# Substitutions in an antibody Fv against a molybdopterin synthase subunit

The target is the molybdopterin synthase sulfur carrier subunit from Bacteroidota.

Target sequence: MAVIKYFGAVAEITQCTEEHIEVKNETLSDILEQLFKKYELQQLPIHIALNANLVSIEAETAIANTDEIALLPPFAGG

Starting Fv, numbered sequentially along each chain: VH: QITLKESGPTLVKPTQTLTLTCTFSGFSLDAIGVELSWIRQPPGKALEWLASIFPIDFILYNPSLKSRLTVTKDTSKNQVVLTMTNMDPVDTATYYCARVGHGGLAYWGQGTLVTVSS VL: DIQMTQSPSSLSTSVGDRVTITCRASQDISKYLAWYQQKPGKAPKLLIYDASSLQSGVASRFSGSGSGTDFTFTISSLQPEDVATYFCQQYLYPLLTFGQGTKLEIK

Backbone model:
Amino acid sequence: MAVIKYFGAVAEITQCTEEHIEVKNETLSDILEQLFKKYELQQLPIHIALNANLVSIEAETAIANTDEIALLPPFAGG
Amino acid sequence: QITLKESGPTLVKPTQTLTLTCTFSGFSLDAIGVELSWIRQPPGKALEWLASIFPIDFILYNPSLKSRLTVTKDTSKNQVVLTMTNMDPVDTATYYCARVGHGGLAYWGQGTLVTVSS
Amino acid sequence: DIQMTQSPSSLSTSVGDRVTITCRASQDISKYLAWYQQKPGKAPKLLIYDASSLQSGVASRFSGSGSGTDFTFTISSLQPEDVATYFCQQYLYPLLTFGQGTKLEIK
């Protein structure tokens, strides 16, 4: 299962620091769309790291069950 | 009271590996909203972000330096360690560790000057 | 990368004068901008965060304003101890980026 990690203000909204998702054929943008809808995150500026590499929130990268996706609020607090 | 202090060698030779330690007190690295960063400043130049450590062992690196950087932590000692491989004279800088406040980097160590020279 | 451009690069003025320094971001960074003071041989000191919020323990003569791409830092009445380099920093985007600084001197 892919690992989703939440930090700072994002973790305060999701009420968890990580969760696991079974991925079949989703892209990064597919997964992020589901998470933003589930937690109503559209009002928060959020940055994405895929396996600790910063990527565009609209990236069409295929996600594997070995991948880690981090949702990061603005850095240096906020 | 939050404090940070950098320690390590002040002189390294080209190609050597630099290891710096940030010893901190007054907070936990695993607390939500905590970010601790390594930042350097070449003499007379702007500050450059190197890496940040977040709760649950998540670490981000400056992409231009990522192949040379490793950040680790030792929670039993309240330390974060920066390792930078293949040092070059252009890496001569004052190295800081800093922690986020309400916004921006509110807490800084005193910094340590590292000179890379033959 | 977000580029932070400060103006002026240096400034020389008199005690009691109003000082204004500007910072322009290459992209919209909303309010996620900090101002720092740095004296020679010392670590930076955070003065302003979120564009206009005064950091605890910082004198009220320091202030900041702006949002989006254009930001202003002001010292209402320059004091002798304010001789330093001042720089901005954006923190909306993951590559924390810093301005090159403005060196402030007293005539």

All structures and changes in binding described here are computed, not measured.

## Step 1: VH Gly104Lys

VH Gly104Lys, in CDR-H3, lowers predicted affinity, so the starting design remains the parent sequence. The glycine forms a backbone hydrogen bond with target Ala76, whereas lysine loses it and only grazes target Gly77. A long side chain may prevent this close approach.

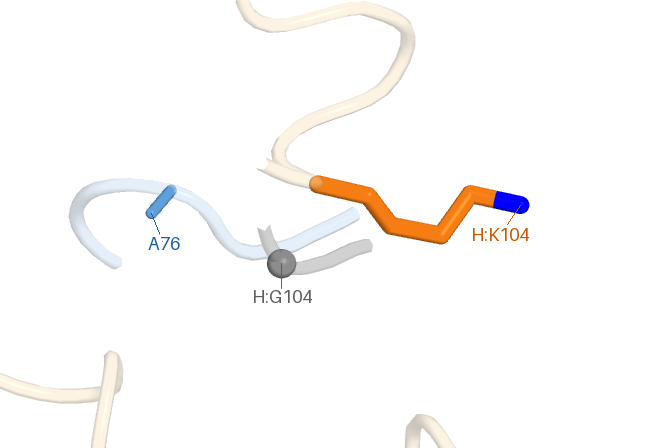
VH Gly104Lys near target Ala76, with the old binder overlaid on the new pose, the old side chain gray, the new one orange and the target blue. Dashes in these pictures mark polar contacts in a single prediction; only those that persist from model to model count as bonds in the text.

## Step 2: VL Tyr32Ile

With VL Tyr32Ile, in CDR-L1, computed binding goes down sharply. The tyrosine rests against target Pro45 and Pro74, and aromatic faces generally pair well with proline rings. Branched isoleucine probably cannot reproduce this, although the variant yields no reliable structure to inspect.

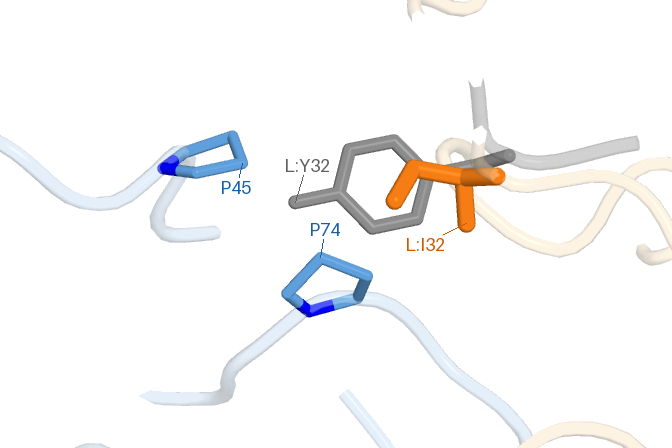
VL Tyr32Ile with target Pro45 and Pro74.

## Step 3: VH Phe54Tyr

VH Phe54Tyr, in CDR-H2, greatly increases predicted affinity and enters the parent sequence. The ring keeps target Phe7 and Leu72 but leaves Phe75. Elsewhere, VH Phe58 gains target Glu68 and VL Pro94 gains target Leu72, while some contacts with target Phe75 and Ala76 disappear. The added hydroxyl shows no hydrogen bond to the target, so the benefit may come from a resettled interface.

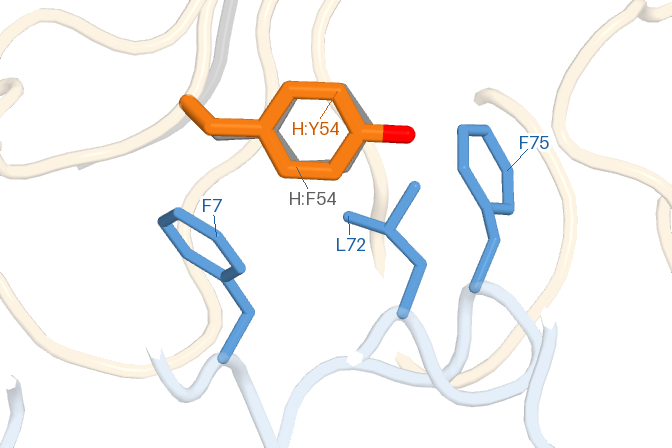
VH Phe54Tyr with target Phe7, Leu72 and Phe75.

## Step 4: VH Leu105Tyr

Predicted affinity decreases steeply with VH Leu105Tyr, in CDR-H3. Leucine touches target Phe75, but tyrosine meets Ala76 instead, and VH Ile56 loses its packing against target Lys5, Phe7 and Thr17. The larger ring may displace the target.

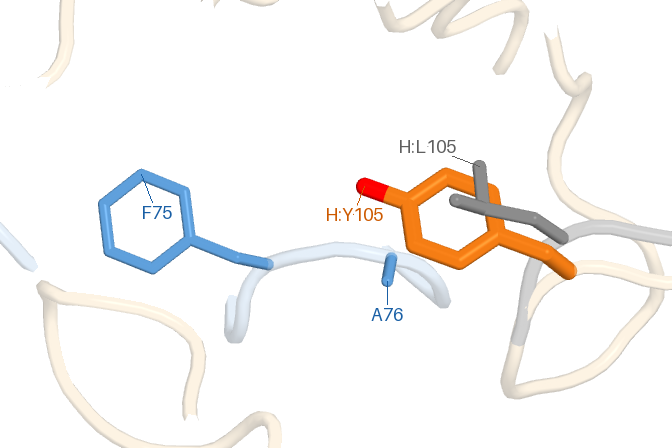
VH Leu105Tyr beside target Phe75 and Ala76.

## Step 5: VH Gly104Leu

VH Gly104Leu sends computed binding far down. In the current parent sequence the glycine only brushes target Phe75, and the variant cannot be placed with confidence. Since lysine is also unfavorable, this loop probably needs glycine's small size or backbone freedom.

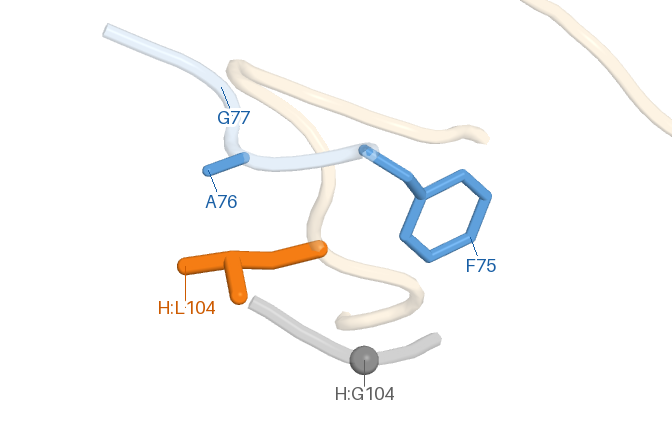
VH Gly104Leu overlaid on the earlier design's pose, with target Phe75, Ala76 and Gly77.

## Step 6: VL Tyr93Gln

VL Tyr93Gln, in CDR-L3, leaves predicted affinity about level and is not retained. Glutamine lies against target His47 as tyrosine does, suggesting that this contact needs no aromatic ring. Neighboring VL Leu95 loses target Leu54 without evident cost.

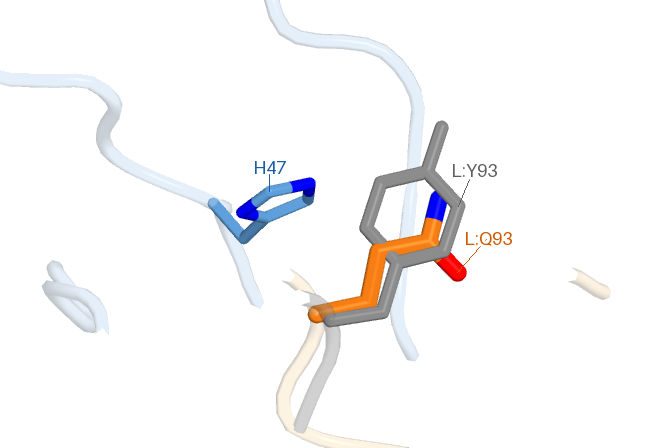
VL Tyr93Gln beside target His47.

## Step 7: VH Ser37Val

Computed binding hardly moves with VH Ser37Val, in CDR-H1, and serine stays. Neither residue contacts the target consistently, which may explain the tolerance. VH Leu60 trades target Ala52 for Leu54, and VH Phe58 loses target Glu68.

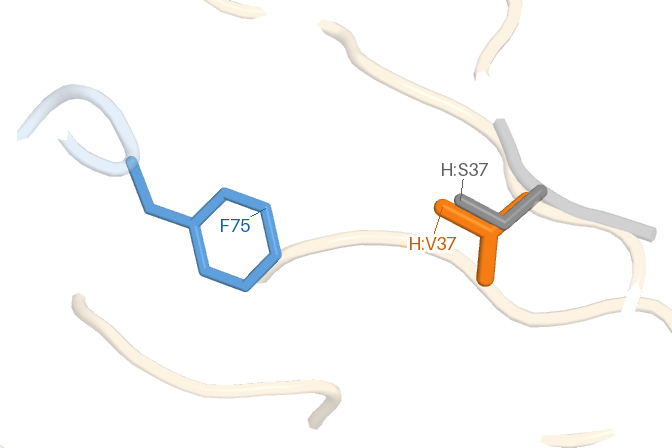
VH Ser37Val with target Phe75.

## Step 8: VL Leu96Val

VL Leu96Val, in CDR-L3, causes a large decrease in predicted affinity. Both residues touch target Phe75, but the variant loses VH contacts with target Lys5, Phe7 and Gly8 while gaining others elsewhere. Meeting the shorter valine may tilt the target away from those VH loops.

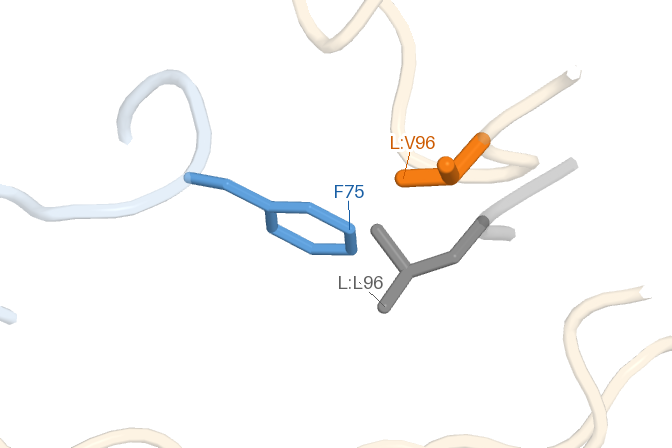
VL Leu96Val beside target Phe75.

## Step 9: VH Phe58Leu

With VH Phe58Leu, in CDR-H2, computed binding drops heavily. Phenylalanine spans target Phe7, Ala49, Ala52, Glu68, Ala70 and Leu72, while leucine reaches only Phe7, Ala52 and Leu72. A broad ring seems better able to cover this mostly nonpolar surface, where small alanines leave room.

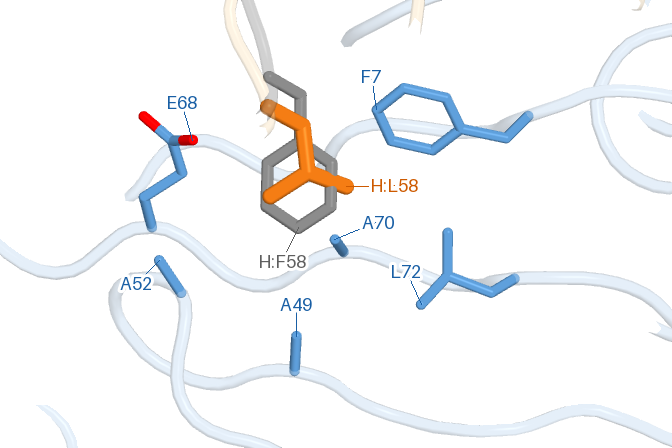
VH Phe58Leu with target Phe7, Ala49, Ala52, Glu68, Ala70 and Leu72.

## Step 10: VH Tyr54Trp

VH Tyr54Trp strongly decreases predicted affinity. Tryptophan keeps target Phe7 but exchanges Leu72 for Phe75. Beside it, VH Pro55 loses target Phe7 and VH Ile56 loses its backbone hydrogen bond to target Lys5. The indole probably crowds CDR-H2, outweighing new contacts with the target's C-terminal tail.

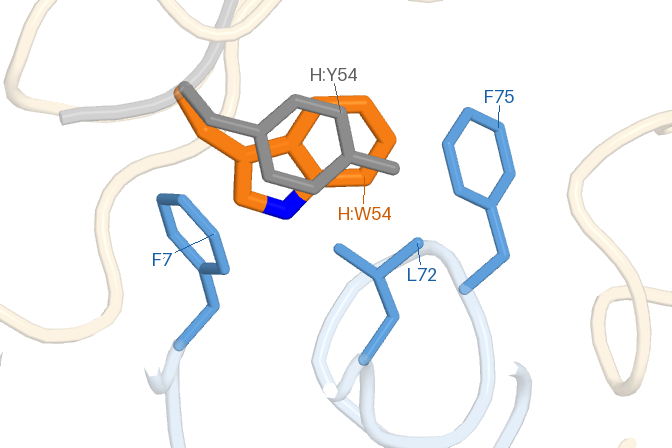
VH Tyr54Trp with target Phe7, Leu72 and Phe75.

## Step 11: VH Val100Ala

Computed binding goes down substantially with VH Val100Ala, in CDR-H3. Alanine still touches target Phe75, though it presumably covers less of the ring than valine. VH Phe58 also loses its packing against target Glu68, as does VL Leu92 against target His47.

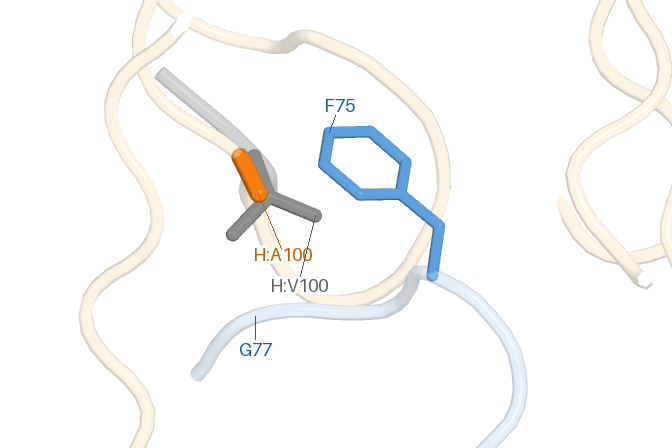
VH Val100Ala with target Phe75 and Gly77.

## Step 12: VH Glu35Gln

With VH Glu35Gln, in CDR-H1, computed binding goes up, and the substitution joins VH Phe54Tyr in the parent sequence. Both side chains contact target Phe75, but VH Ser52 and VH Tyr54 now meet that ring too. Burying a carboxylate beside a nonpolar group is costly, so the neutral amide plausibly allows closer packing.

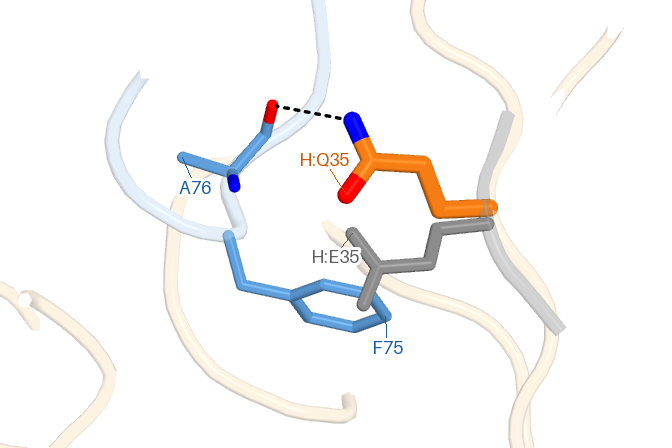
VH Glu35Gln with target Phe75 and Ala76.

## Step 13: VH His102Lys

VH His102Lys, in CDR-H3, makes little difference to predicted affinity and is not carried forward. Histidine skims target Ala76, Gly77 and Gly78, whereas lysine forms a backbone hydrogen bond with Gly77. One more bond to a presumably flexible tail may be worth little.

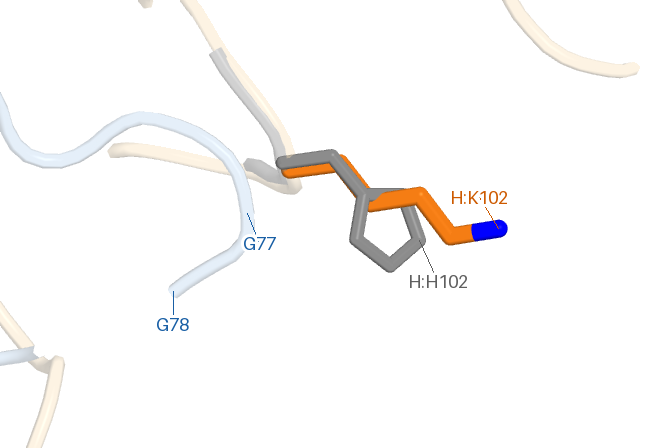
VH His102Lys near target Gly77 and Gly78.

## Step 14: VL Tyr93Ser

Computed binding holds roughly steady with VL Tyr93Ser, so tyrosine remains. Tyrosine now touches target His47 and Leu54, while serine keeps only His47. As with glutamine, the result suggests that the ring is dispensable.

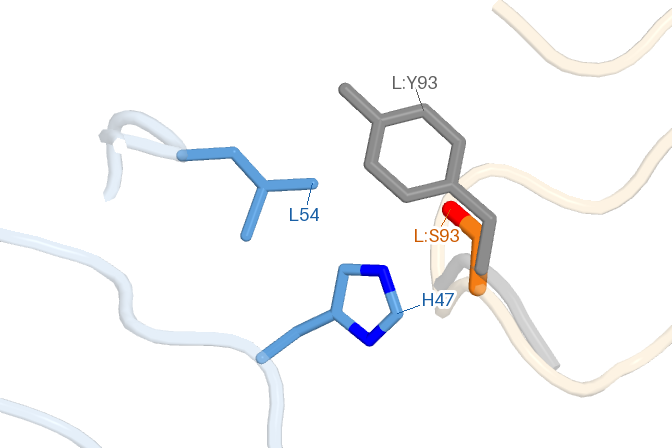
VL Tyr93Ser with target His47 and Leu54.

## Step 15: VH Ile56Leu

VH Ile56Leu, in CDR-H2, leaves predicted affinity essentially unchanged and is not adopted. Leucine loses target Phe7 but preserves the backbone hydrogen bond to target Lys5 and the packing against Lys5 and Thr17. Either aliphatic shape appears adequate.

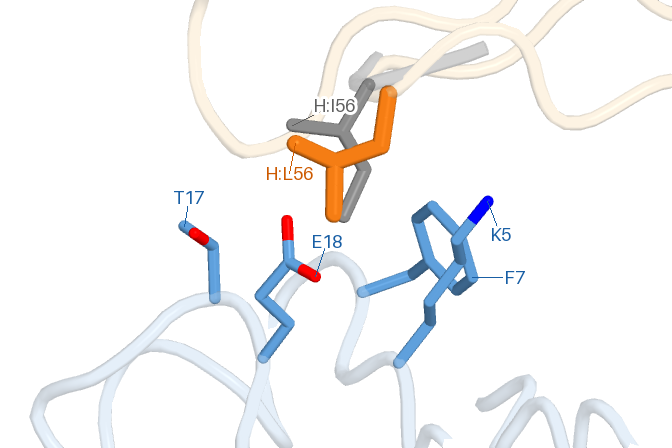
VH Ile56Leu with target Lys5, Phe7, Thr17 and Glu18.

## Step 16: VL Pro94Phe

Predicted affinity falls sharply with VL Pro94Phe, in CDR-L3. Proline fits against target His47, Leu54 and Leu72, but phenylalanine retains only Leu54. The site probably favors a compact residue, and proline may also hold the loop in shape.

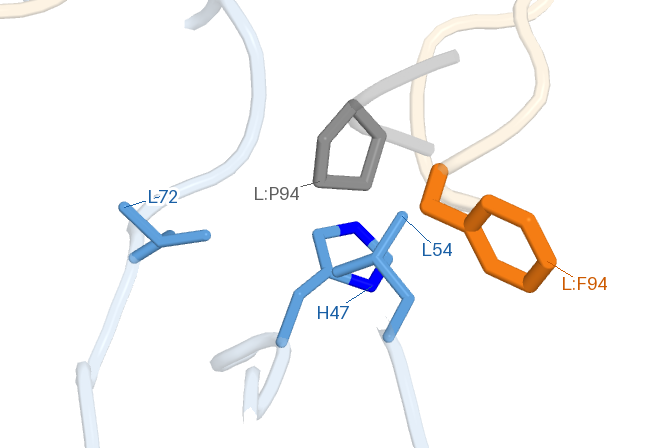
VL Pro94Phe with target His47, Leu54 and Leu72.

## Step 17: VH Phe58Tyr

VH Phe58Tyr brings computed binding down. Tyrosine keeps target Phe7, Glu68, Ala70 and Leu72 but loses Ala49 and Ala52, and VH Ile56 loses its hydrogen bond to target Lys5. The polar hydroxyl may sit poorly near the alanines and shift the ring.

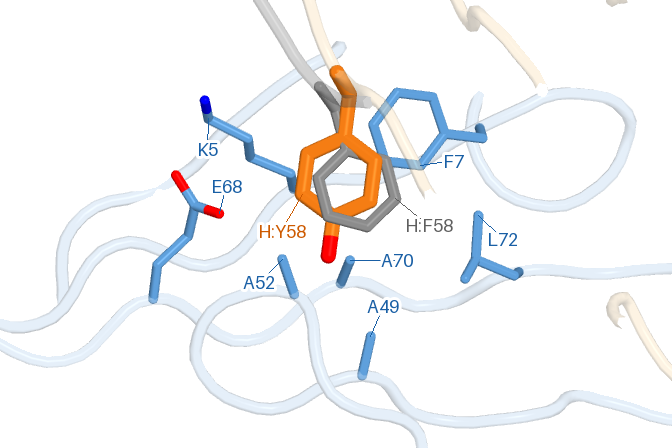
VH Phe58Tyr with target Lys5, Phe7, Ala49, Ala52, Glu68, Ala70 and Leu72.

## Step 18: VH Gln35Arg

With VH Gln35Arg, predicted affinity stays about the same, and glutamine is kept. Arginine gives up the contact with target Phe75 and finds no stable replacement. The gain over glutamate may therefore owe more to removing negative charge than to glutamine's particular packing.

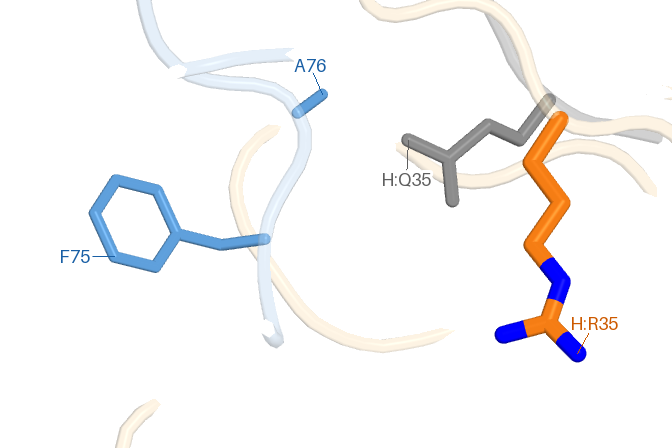
VH Gln35Arg with target Phe75 and Ala76.

## The resulting design: VH Glu35Gln + VH Phe54Tyr

The best design carries VH Glu35Gln + VH Phe54Tyr. Its predicted affinity is far above that of the starting Fv, and its interface is modelled with confidence.

Final sequence: VH: QITLKESGPTLVKPTQTLTLTCTFSGFSLDAIGVQLSWIRQPPGKALEWLASIYPIDFILYNPSLKSRLTVTKDTSKNQVVLTMTNMDPVDTATYYCARVGHGGLAYWGQGTLVTVSS VL: DIQMTQSPSSLSTSVGDRVTITCRASQDISKYLAWYQQKPGKAPKLLIYDASSLQSGVASRFSGSGSGTDFTFTISSLQPEDVATYFCQQYLYPLLTFGQGTKLEIK

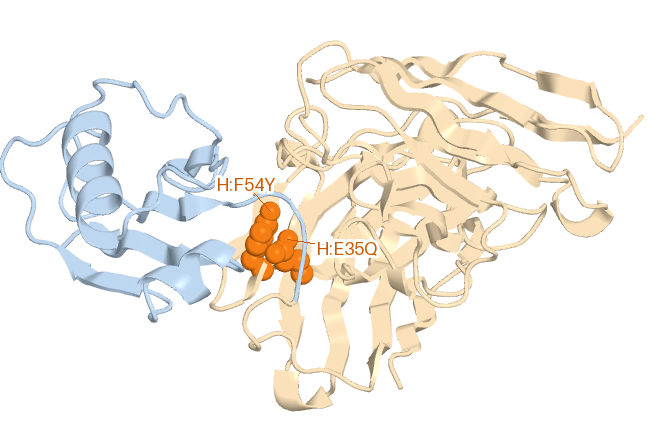
The whole final complex, with the target pale blue, the binder pale orange and the side chains of VH Glu35Gln + VH Phe54Tyr as orange spheres.

The predictions favor closely fitted, largely nonpolar packing around target Phe7, Leu72 and Phe75. On the target's strands, they prefer tyrosine at VH 54 and phenylalanine at VH 58, with isoleucine or leucine at VH 56. Around target Phe75, they favor the medium-sized aliphatic residues VH Val100, VH Leu105 and VL Leu96, with glutamine or arginine replacing glutamate at VH 35. VL Tyr32 supplies an aromatic face for the target's prolines, compact VL Pro94 fits beside target His47, and VH 104 is best left as glycine.

VH 37, VH 102 and VL 93 tolerate the substitutions tried, without predicted gain. The changes to avoid are shrinking VH Phe58, VH Val100, VL Tyr32 or VL Leu96, adding a hydroxyl to VH Phe58, and enlarging VH Tyr54, VH Gly104, VH Leu105 or VL Pro94.